# A nanobody against the helical face of a RelE/ParE family toxin

A helical surface that mixes greasy side chains with carboxylates poses a particular problem: a binder must cover the nonpolar parts without stripping water from charges it cannot pair. The surface here belongs to a type II toxin-antitoxin system RelE/ParE family toxin from Pseudomonadota, and the binder is a nanobody. Every statement about binding rests on a prediction, and all structures are likewise computed rather than measured.

Target sequence: MPNLTFTERAQADMLQAWLYIADENLAAADGVLAAIERDAGALLLQPLMGRTRPELGRLVRSWPTSTPYILYYVSEKAGITVLRVLHHARDVRLASFDQ

Starting nanobody: QVQLVESGGGLVQPGGSLRLSCAASGSTSGILVRGWYRQAPGKQRELVAHITGNGRIKYADSVKGRFTISRDNAKNTVYLQMNSLKPEDTAVYYCNERNLLRILRSGGSEDGYQSWGQGTQVTVSS

Predicted structure:
């Protein structure tokens, strides 16, 4: 079975996204994370669908989710590893992609 | 599956204090949010406070300044210190854990990504 893995930084990104929304609506915050996880699962089936992002790292790809957040990931034989989950307005050149 | 065991409820006079404890056993991987909800008779369950794995805390407006949530990672326990208690704080208090990486895999059911304690009664009365 292919694996979907979120790095420690990607998990922190998801928590920050959840916290931002949960101040106003816990169900909506849960829904955004569910959508992010669903979209990451779809990538697991076709991991080369994301746009290559060599400026962020040799094997890094990006995939816009159905939410305001973008997945930054690498594809490996065992599955995909999500490195970051960042809001589309964020300047990614200031973010780390190595964890 | 995580199991949550609450303790510390009871009867207190207005202005009194109680400390609730929620010990967790079992482990899950994921992004964990632990907290306390309460439900008064005839009311919907409402958030009282929660604390995240990285220490971010939120309180309901009605308890800010009076209640303090904290945790002891070594004991896998979350506490709710309740000071300056009022009759309107009377409710059953429930411990909760939310795993934010399991929401989709739970089929969208709250029971699949949340765990609840049995509840502990807090009664504030003369």
């Amino acid at each position: 079975m292919p694996n979907l893995t979120f790095t420690e930084r990607a998990q922190a990104d998801m928590l920050q996204a959840w916290l931002y929304i949960a101040d106003e609506n816990l169900a909506a915050a849960d829904g955004v994370l569910a959508a992010i996880e669903r979209d990451a699962g779809a990538l697991l089936l076709q991991p080369l669908m994301g746009r290559t992002r060599p400026e962020l790292g040799r094997l890094v790809r990006s995939w816009p989710t159905s939410t305001p957040y973008i997945l930054y990931y690498v594809s490996e034989k065992a599955g995909i590893t999500v490195l970051r989950v960042l809001h589309h307005a964020r300047d990614v050149r200031l973010a780390s992609f190595d964890q | 599956q995580v199991q949550l065991v609450e303790s510390g409820g009871g009867l207190v006079q207005p202005g009194g204090s109680l400390r609730l404890s929620c010990a967790a056993s079992g482990s899950t991987s994921g992004i964990l949010v632990r907290g306390w909800y309460r439900q008064a008779p005839g009311k919907q369950r409402e958030l009282v406070a929660h604390i995240t794995g990285n220490g971010r805390i939120k309180y309901a407006d009605s308890v800010k300044g009076r209640f303090t949530i904290s945790r002891d990672n070594a004991k896998n326990t979350v506490y709710l210190q309740m000071n300056s208690l009022k009759p309107e704080d009377t409710a059953v208090y429930y411990c909760n854990e939310r795993n934010l990486l399991r929401i989709l895999r739970s089929g969208g059911s709250e029971d699949g990504y949340q765990s609840w304690g049995q509840g502990t009664q807090v009664t504030v009365s003369s």

Numbering runs sequentially along each chain and follows no antibody scheme. Swaps are always in the binder, and each candidate is built from the running best and compared with it.

At the start, the binder's V33, H50, R98 and L100 surround target W18. Salt bridges join its K58, R98 and R105 to target D23, D30 and E37, respectively.

## The binding loops along the target helices

The first candidate combines I31L in CDR1 with L100K in CDR3, and the predicted effect on affinity is detrimental. I31 lies against target Q11 and L15, and L100 against target W18 and L33, but the variant cannot be placed reliably. A lysine charge on that nonpolar patch is a plausible cause, although the swaps are not tested apart.

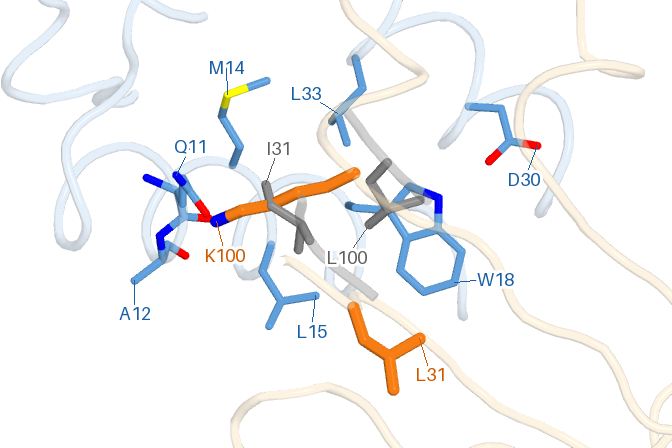
I31L and L100K on the earlier pose near target Q11, L15, W18 and L33, with old side chains gray, new ones orange and target residues blue. These views use one predicted model apiece and draw its polar contacts as dashes; the text goes by what most predictions agree on, which may be fewer bonds.

The modelled outcome of L101M with L104F, both in CDR3, is no real change in binding. Methionine keeps the leucine's contact with target M14 and trades Q11 for F6. Phenylalanine gives up target E37 and R38 and finds no stable partner, while framework L47 reaches target L26. Gains and losses may cancel, and neither swap is kept.

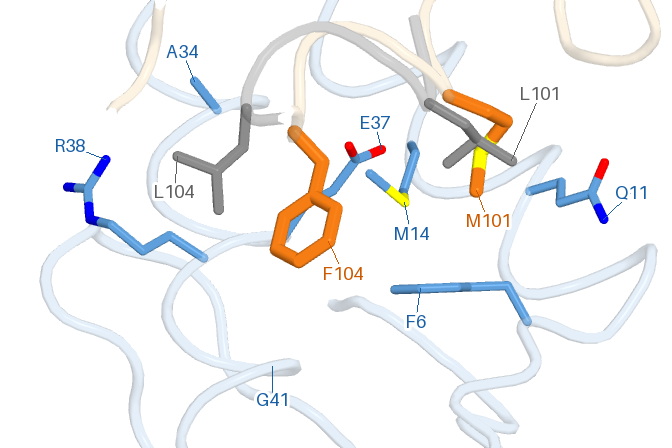
L104F and L101M with target F6, Q11, M14, E37 and R38.

The V33F, R98K, L104Y variant shows poorer predicted binding. V33 in CDR1 and R98 in CDR3 both meet target W18, and L104 meets target E37 and R38; after the swaps, no dependable pose emerges. Phenylalanine may crowd the tryptophan, and lysine lacks arginine's flat guanidinium for pairing with target D30, but no swap can be singled out.

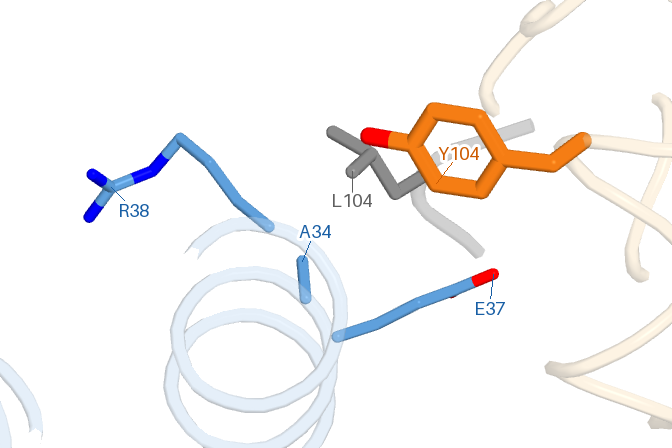
L104Y laid onto the earlier pose, near target A34, E37 and R38.

Introduced into the running best, R98G and R105S produce a computed loss in binding. These CDR3 swaps remove the side chains that form salt bridges with target D30 and E37, and the binder's placement becomes uncertain. Leaving both carboxylates without their positive partners is a likely cost.

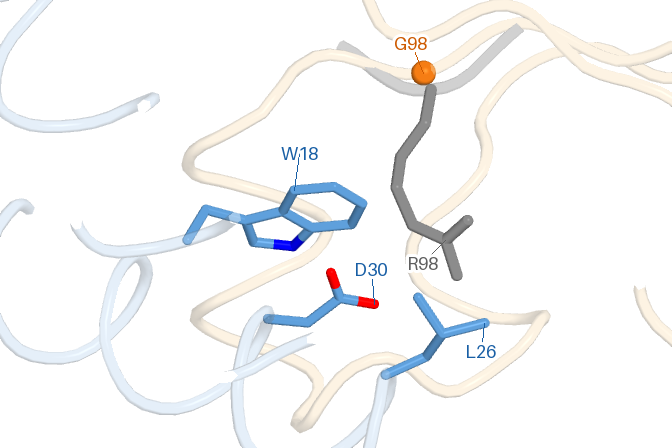
R98G laid onto the earlier pose, near target W18, L26 and D30.

Per the model, binding after the CDR3 swaps L100I, L101V and I103F moves upward. Residue 100 exchanges target W18 for M14 while keeping L33, and the shorter V101 only grazes target Q11. Residue 103 moves from target D30 and A34 to L33 and E37, where a ring can cover a leucine and the aliphatic stem of a glutamate.

The whole pose shifts: the binder's L32 reaches target W18, R56 pairs with D23 and L104 meets F6, while I31 and H50 lose contacts. Credit belongs to the set, which becomes the running best.

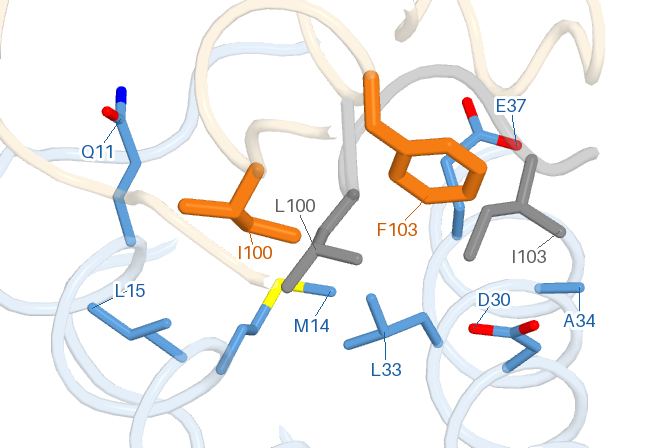
L100I and I103F with target M14, D30, L33, A34 and E37.

The expected effect on affinity of G53R in CDR2 with F103A in CDR3 is strongly detrimental. Where glycine only brushes target L19, arginine gains a salt bridge and a backbone hydrogen bond to target E8 and rests against Q11. Alanine, however, lets go of target L33 and scarcely reaches E37, and the pose shifts. An exposed ion pair may be poor compensation for the ring's nonpolar contact.

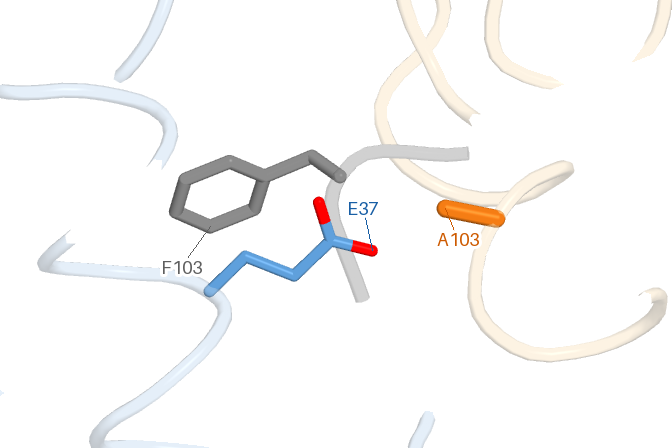
F103A near target E37, with the old binder laid onto the new pose.

## CDR3 and its supporting residues

The predicted outcome of G112A in CDR3 is a gain in binding. Neither glycine nor alanine holds a steady contact with the target, yet the binder's R98 now lies against target L26 and D30, and Y113 gains a hydrogen bond to target W18. Alanine permits fewer backbone conformations, so it may steady the loop beneath these side chains. The swap is carried forward.

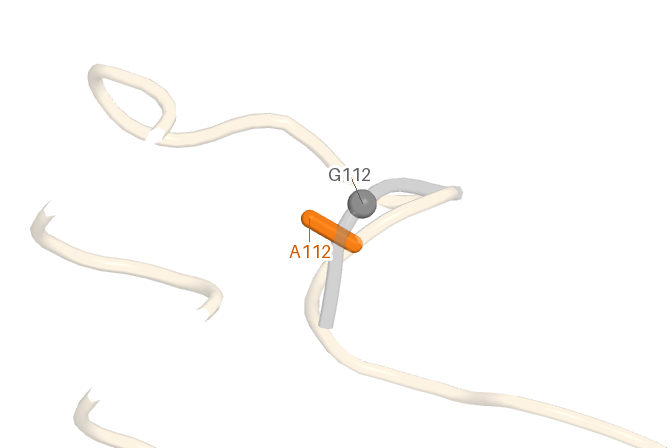
G112A, with no target residue close enough to be drawn.

The L104T variant shows much poorer computed binding. By this stage L104 spans target F6, M14 and E37, and with threonine the model settles on no clear complex. A short, hydroxyl-bearing side chain probably cannot fill this largely nonpolar spot.

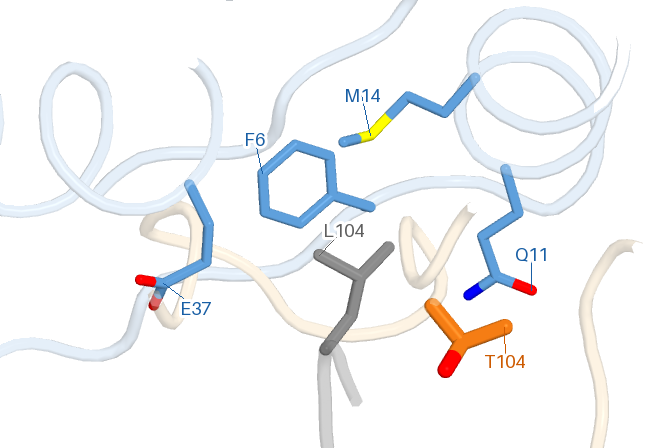
L104T laid onto the earlier pose, near target F6, Q11, M14 and E37.

Introduced into the running best, L104R produces a large predicted loss in binding. Arginine retains none of the leucine's contacts and forms no salt bridge with target E37. The pose shifts, restoring contacts for the binder's I31 and H50 but pulling L32 off target L15 and W18 and breaking R56's bridge to target D23. Length alone apparently cannot replace leucine's nonpolar shape.

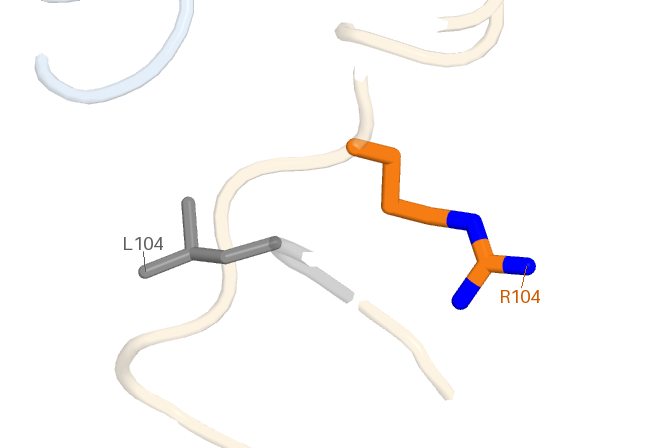
L104R, with the old binder laid onto the new pose and no target residue close enough to be drawn.

Per the model, binding after I31N, R98S and L104V moves sharply downward. I31 only skims target L15, but R98 engages target W18, L26 and D30, and L104 engages F6, M14 and E37. No trustworthy pose remains. Shortening the two well-connected CDR3 side chains seems the likelier cause, though the swaps are not separated.

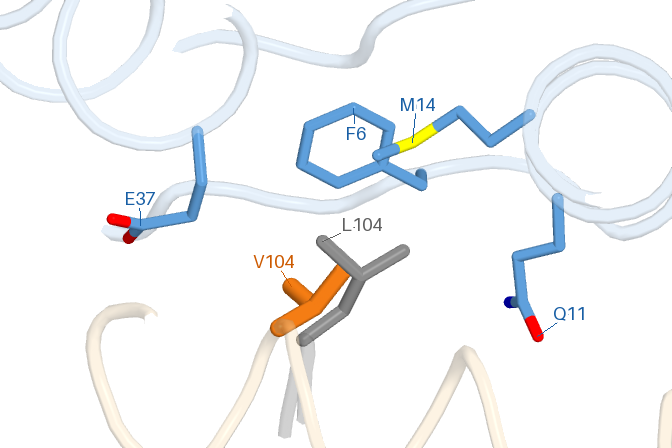
L104V with target F6, Q11, M14 and E37.

The modelled effect on affinity of G107N with Y113S, both in CDR3, is strongly detrimental. G107 has only a glancing contact with target E37, whereas Y113 hydrogen-bonds to target W18 and D30 and rests against L33. The variant's position on the target is unresolved. Serine keeps a hydroxyl but presumably cannot deliver it that far, and replacing glycine may also strain the loop.

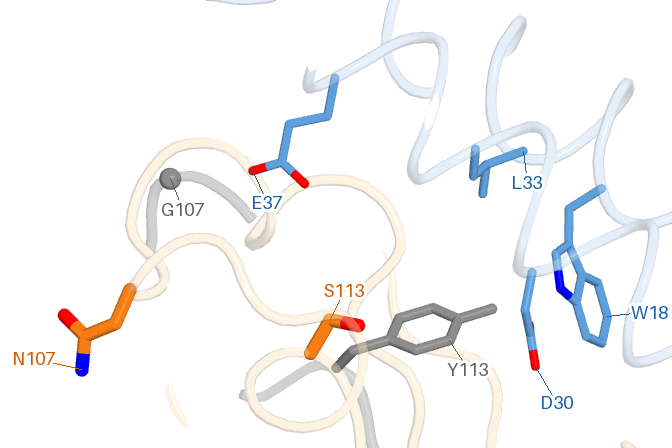
Y113S and G107N with target W18, D30, L33 and E37.

The computed outcome of R98L is a large loss of binding. Leucine still touches target W18 but gives up L26 and the salt bridge with D30. The pose shifts, favoring contacts from the binder's I31 over those from L32 and R56. Nonpolar contact alone seems insufficient here, and the earlier lysine, glycine and serine variants are also consistent with a need for arginine.

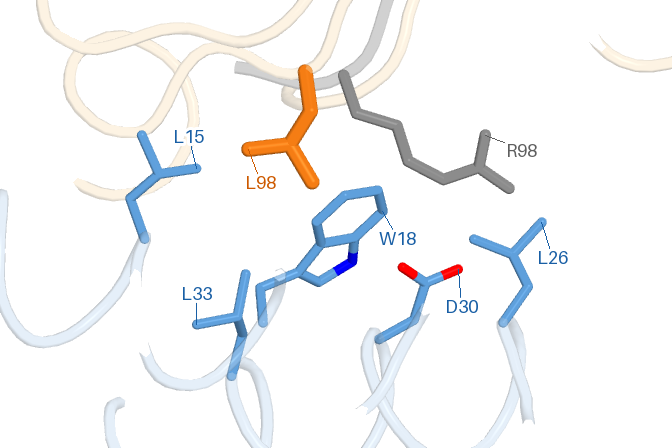
R98L with target L15, W18, L26, D30 and L33.

## The loops around target L15 and W18

The variant with V33A in CDR1 and G107K in CDR3 shows far poorer predicted binding. Alanine still meets target W18, and lysine, like glycine, only grazes target E37, forming no salt bridge. The binder's Y113 loses its hydrogen bond to W18. Looser support of the tryptophan or an altered loop could be responsible, but the contacts only partly explain so large a drop.

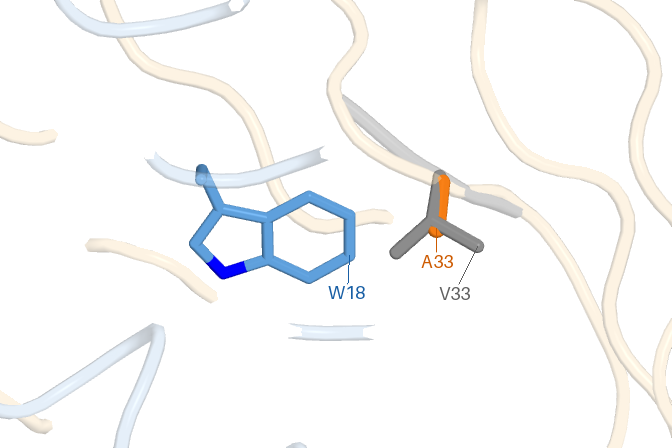
V33A with target W18.

Introduced into the running best, L32H in CDR1 and R56Y in CDR2 produce a modelled gain in binding. Histidine leaves target W18 and keeps only a faint contact with L15, while tyrosine forfeits the salt bridge to target D23 and has no steady partner. The binder's R98 also loses some packing against target L26 and D30. In exchange, I31 settles against target Q11, A12 and L15. The benefit may lie in this reseating of CDR1, since the new side chains' own contacts do not explain it. Both swaps are kept.

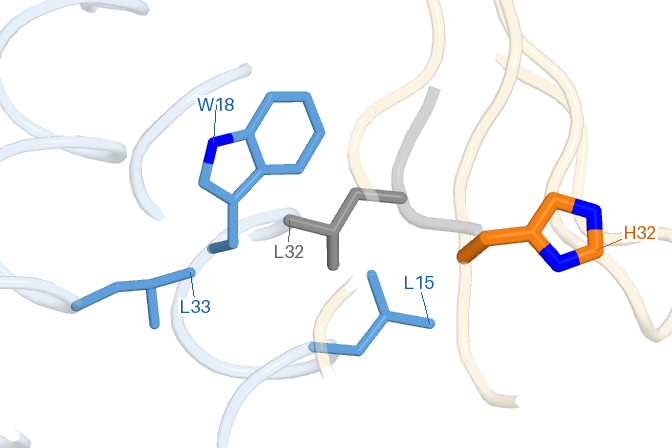
L32H with target L15, W18 and L33.

Per the model, binding after R105S in CDR3 moves steeply downward. R105 no longer contacts the target steadily, and neither does serine. Nevertheless, the binder's L104 slips from target M14 and E37 toward Q11, and Y113 loses packing against target D30. The arginine may help shape the loop, or offer general attraction to this acidic face.

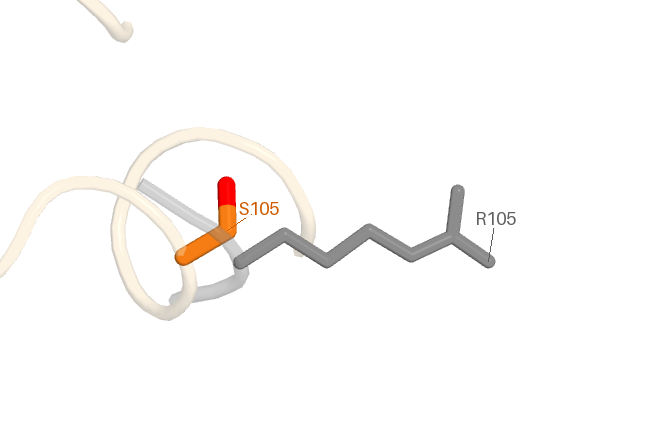
R105S, with no target residue close enough to be drawn.

H32L in CDR1 with I100L in CDR3 has no expected effect on affinity. L32 regains target W18 and firmer contact with L15, and residue 100 keeps target Q11 while trading L15 for M14. R98 recovers its packing, but I31 loses target Q11, A12 and L15. The two arrangements appear roughly equivalent, and the running best stays.

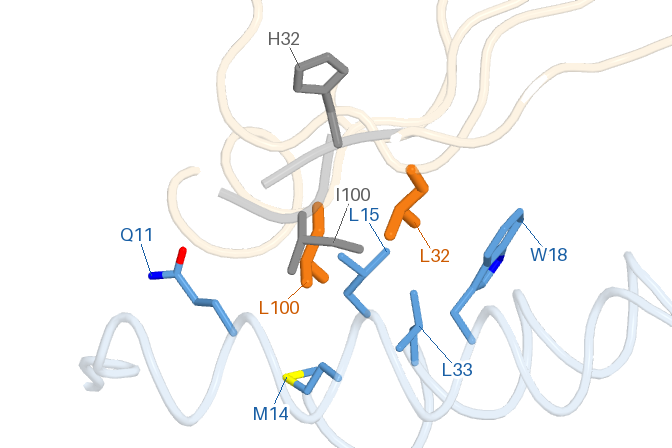
I100L and H32L with target Q11, M14, L15, W18 and L33.

The predicted outcome of the CDR3 swaps I100T, L104M and Y113N is a large loss of binding. They alter the side chains facing target Q11 and L15, the F6 and M14 patch, and W18 and D30, respectively, and no convincing pose is found. Threonine and asparagine both offer less nonpolar surface, a plausible cause, so methionine cannot be judged on its own.

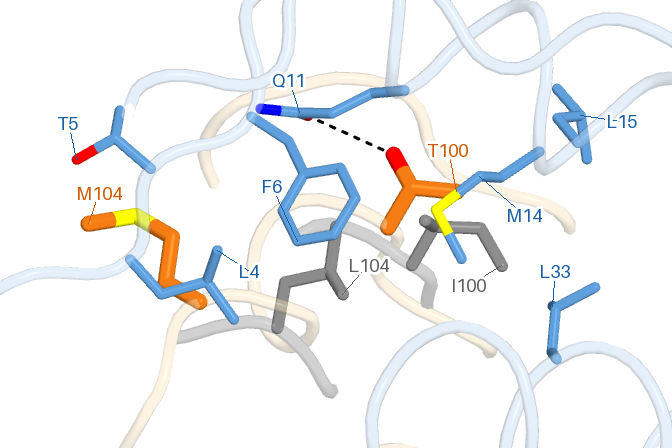
L104M and I100T with target F6, Q11, M14, L15 and L33.

The N99D, I100F variant, altered only in CDR3, shows better computed binding. Residue 99 has no steady target contact before or after. Where isoleucine meets target Q11 and L15, phenylalanine spans M14, L15, W18 and L33, apparently filling the hydrophobic groove between the helices. The binder's K58 gains a hydrogen bond to the backbone of target D23, and V101 and L104 meet target Q11, while T52 and F103 give up some contact. The ring is the likelier contributor, though it is not isolated, and both swaps enter the running best.

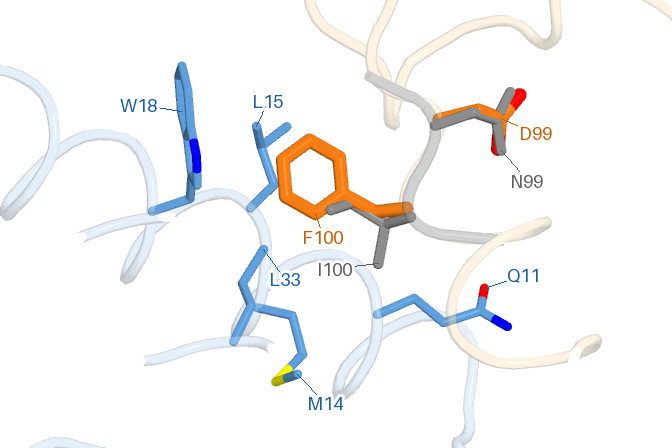
I100F and N99D with target Q11, M14, L15, W18 and L33.

Introduced into the running best, F103G and Y113A produce a large predicted loss in binding. Both CDR3 rings lie against target L33, with F103 also covering E37 and Y113 hydrogen-bonding to W18 and D30. Without them, the model cannot seat the binder with any certainty, probably because much of that helix is left bare.

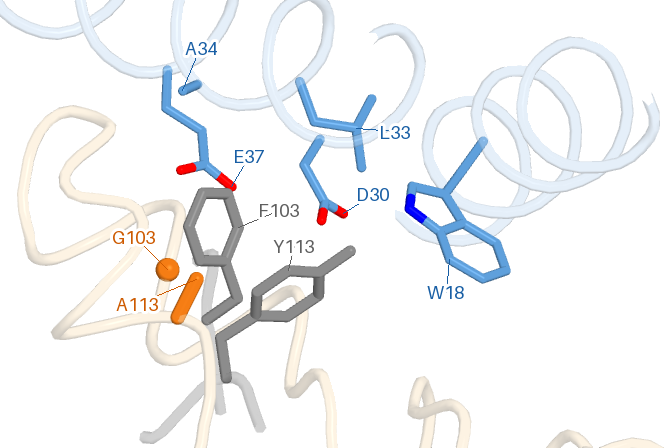
Y113A and F103G with target W18, D30, L33, A34 and E37.

## The assembled interface

The best design overall carries L32H, R56Y, N99D, L100F, L101V, I103F and G112A relative to the start. Its predicted binding is far better, and its interface is modelled with confidence. In this complex the binder's Y56 joins T52 against target L19, and framework Y37 and L47 cover target L26.

Best design: QVQLVESGGGLVQPGGSLRLSCAASGSTSGIHVRGWYRQAPGKQRELVAHITGNGYIKYADSVKGRFTISRDNAKNTVYLQMNSLKPEDTAVYYCNERDFVRFLRSGGSEDAYQSWGQGTQVTVSS

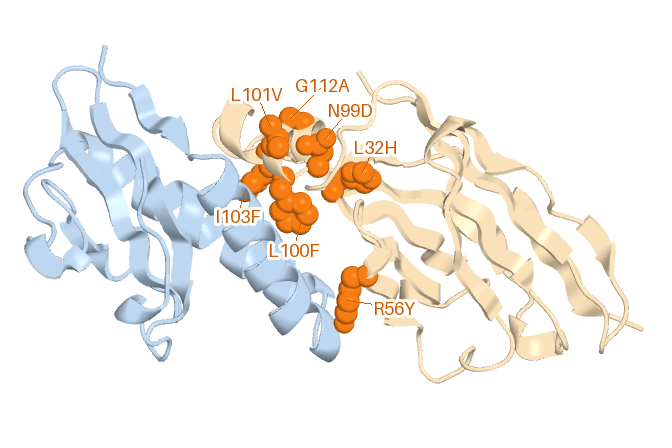
The whole final complex, with the target pale blue, the binder pale orange and side chains that differ from the start as orange spheres.

The predictions favor a CDR3 that lays large nonpolar side chains between the target's helices: phenylalanine at binder position 100 against target M14, L15, W18 and L33, phenylalanine at 103 against L33 and E37, and leucine at 104 against F6 and M14. Around target W18 and D30, they favor arginine at 98 and tyrosine at 113, which combine flat surfaces with polar bonds. Valine at 33 beside target W18 and lysine at 58 paired with target D23 persist in the best design. Alanine at 112 and arginine at 105 appear to help without steady contact, whereas positions 32 and 101 tolerate several side chains.

The predictions disfavor small or polar residues at 100, 103 and 104, and any tested replacement of R98 or Y113, although several of these lessons rest on combined swaps. They also give little support to adding a positive charge merely because a target carboxylate is nearby, especially at the expense of nonpolar packing.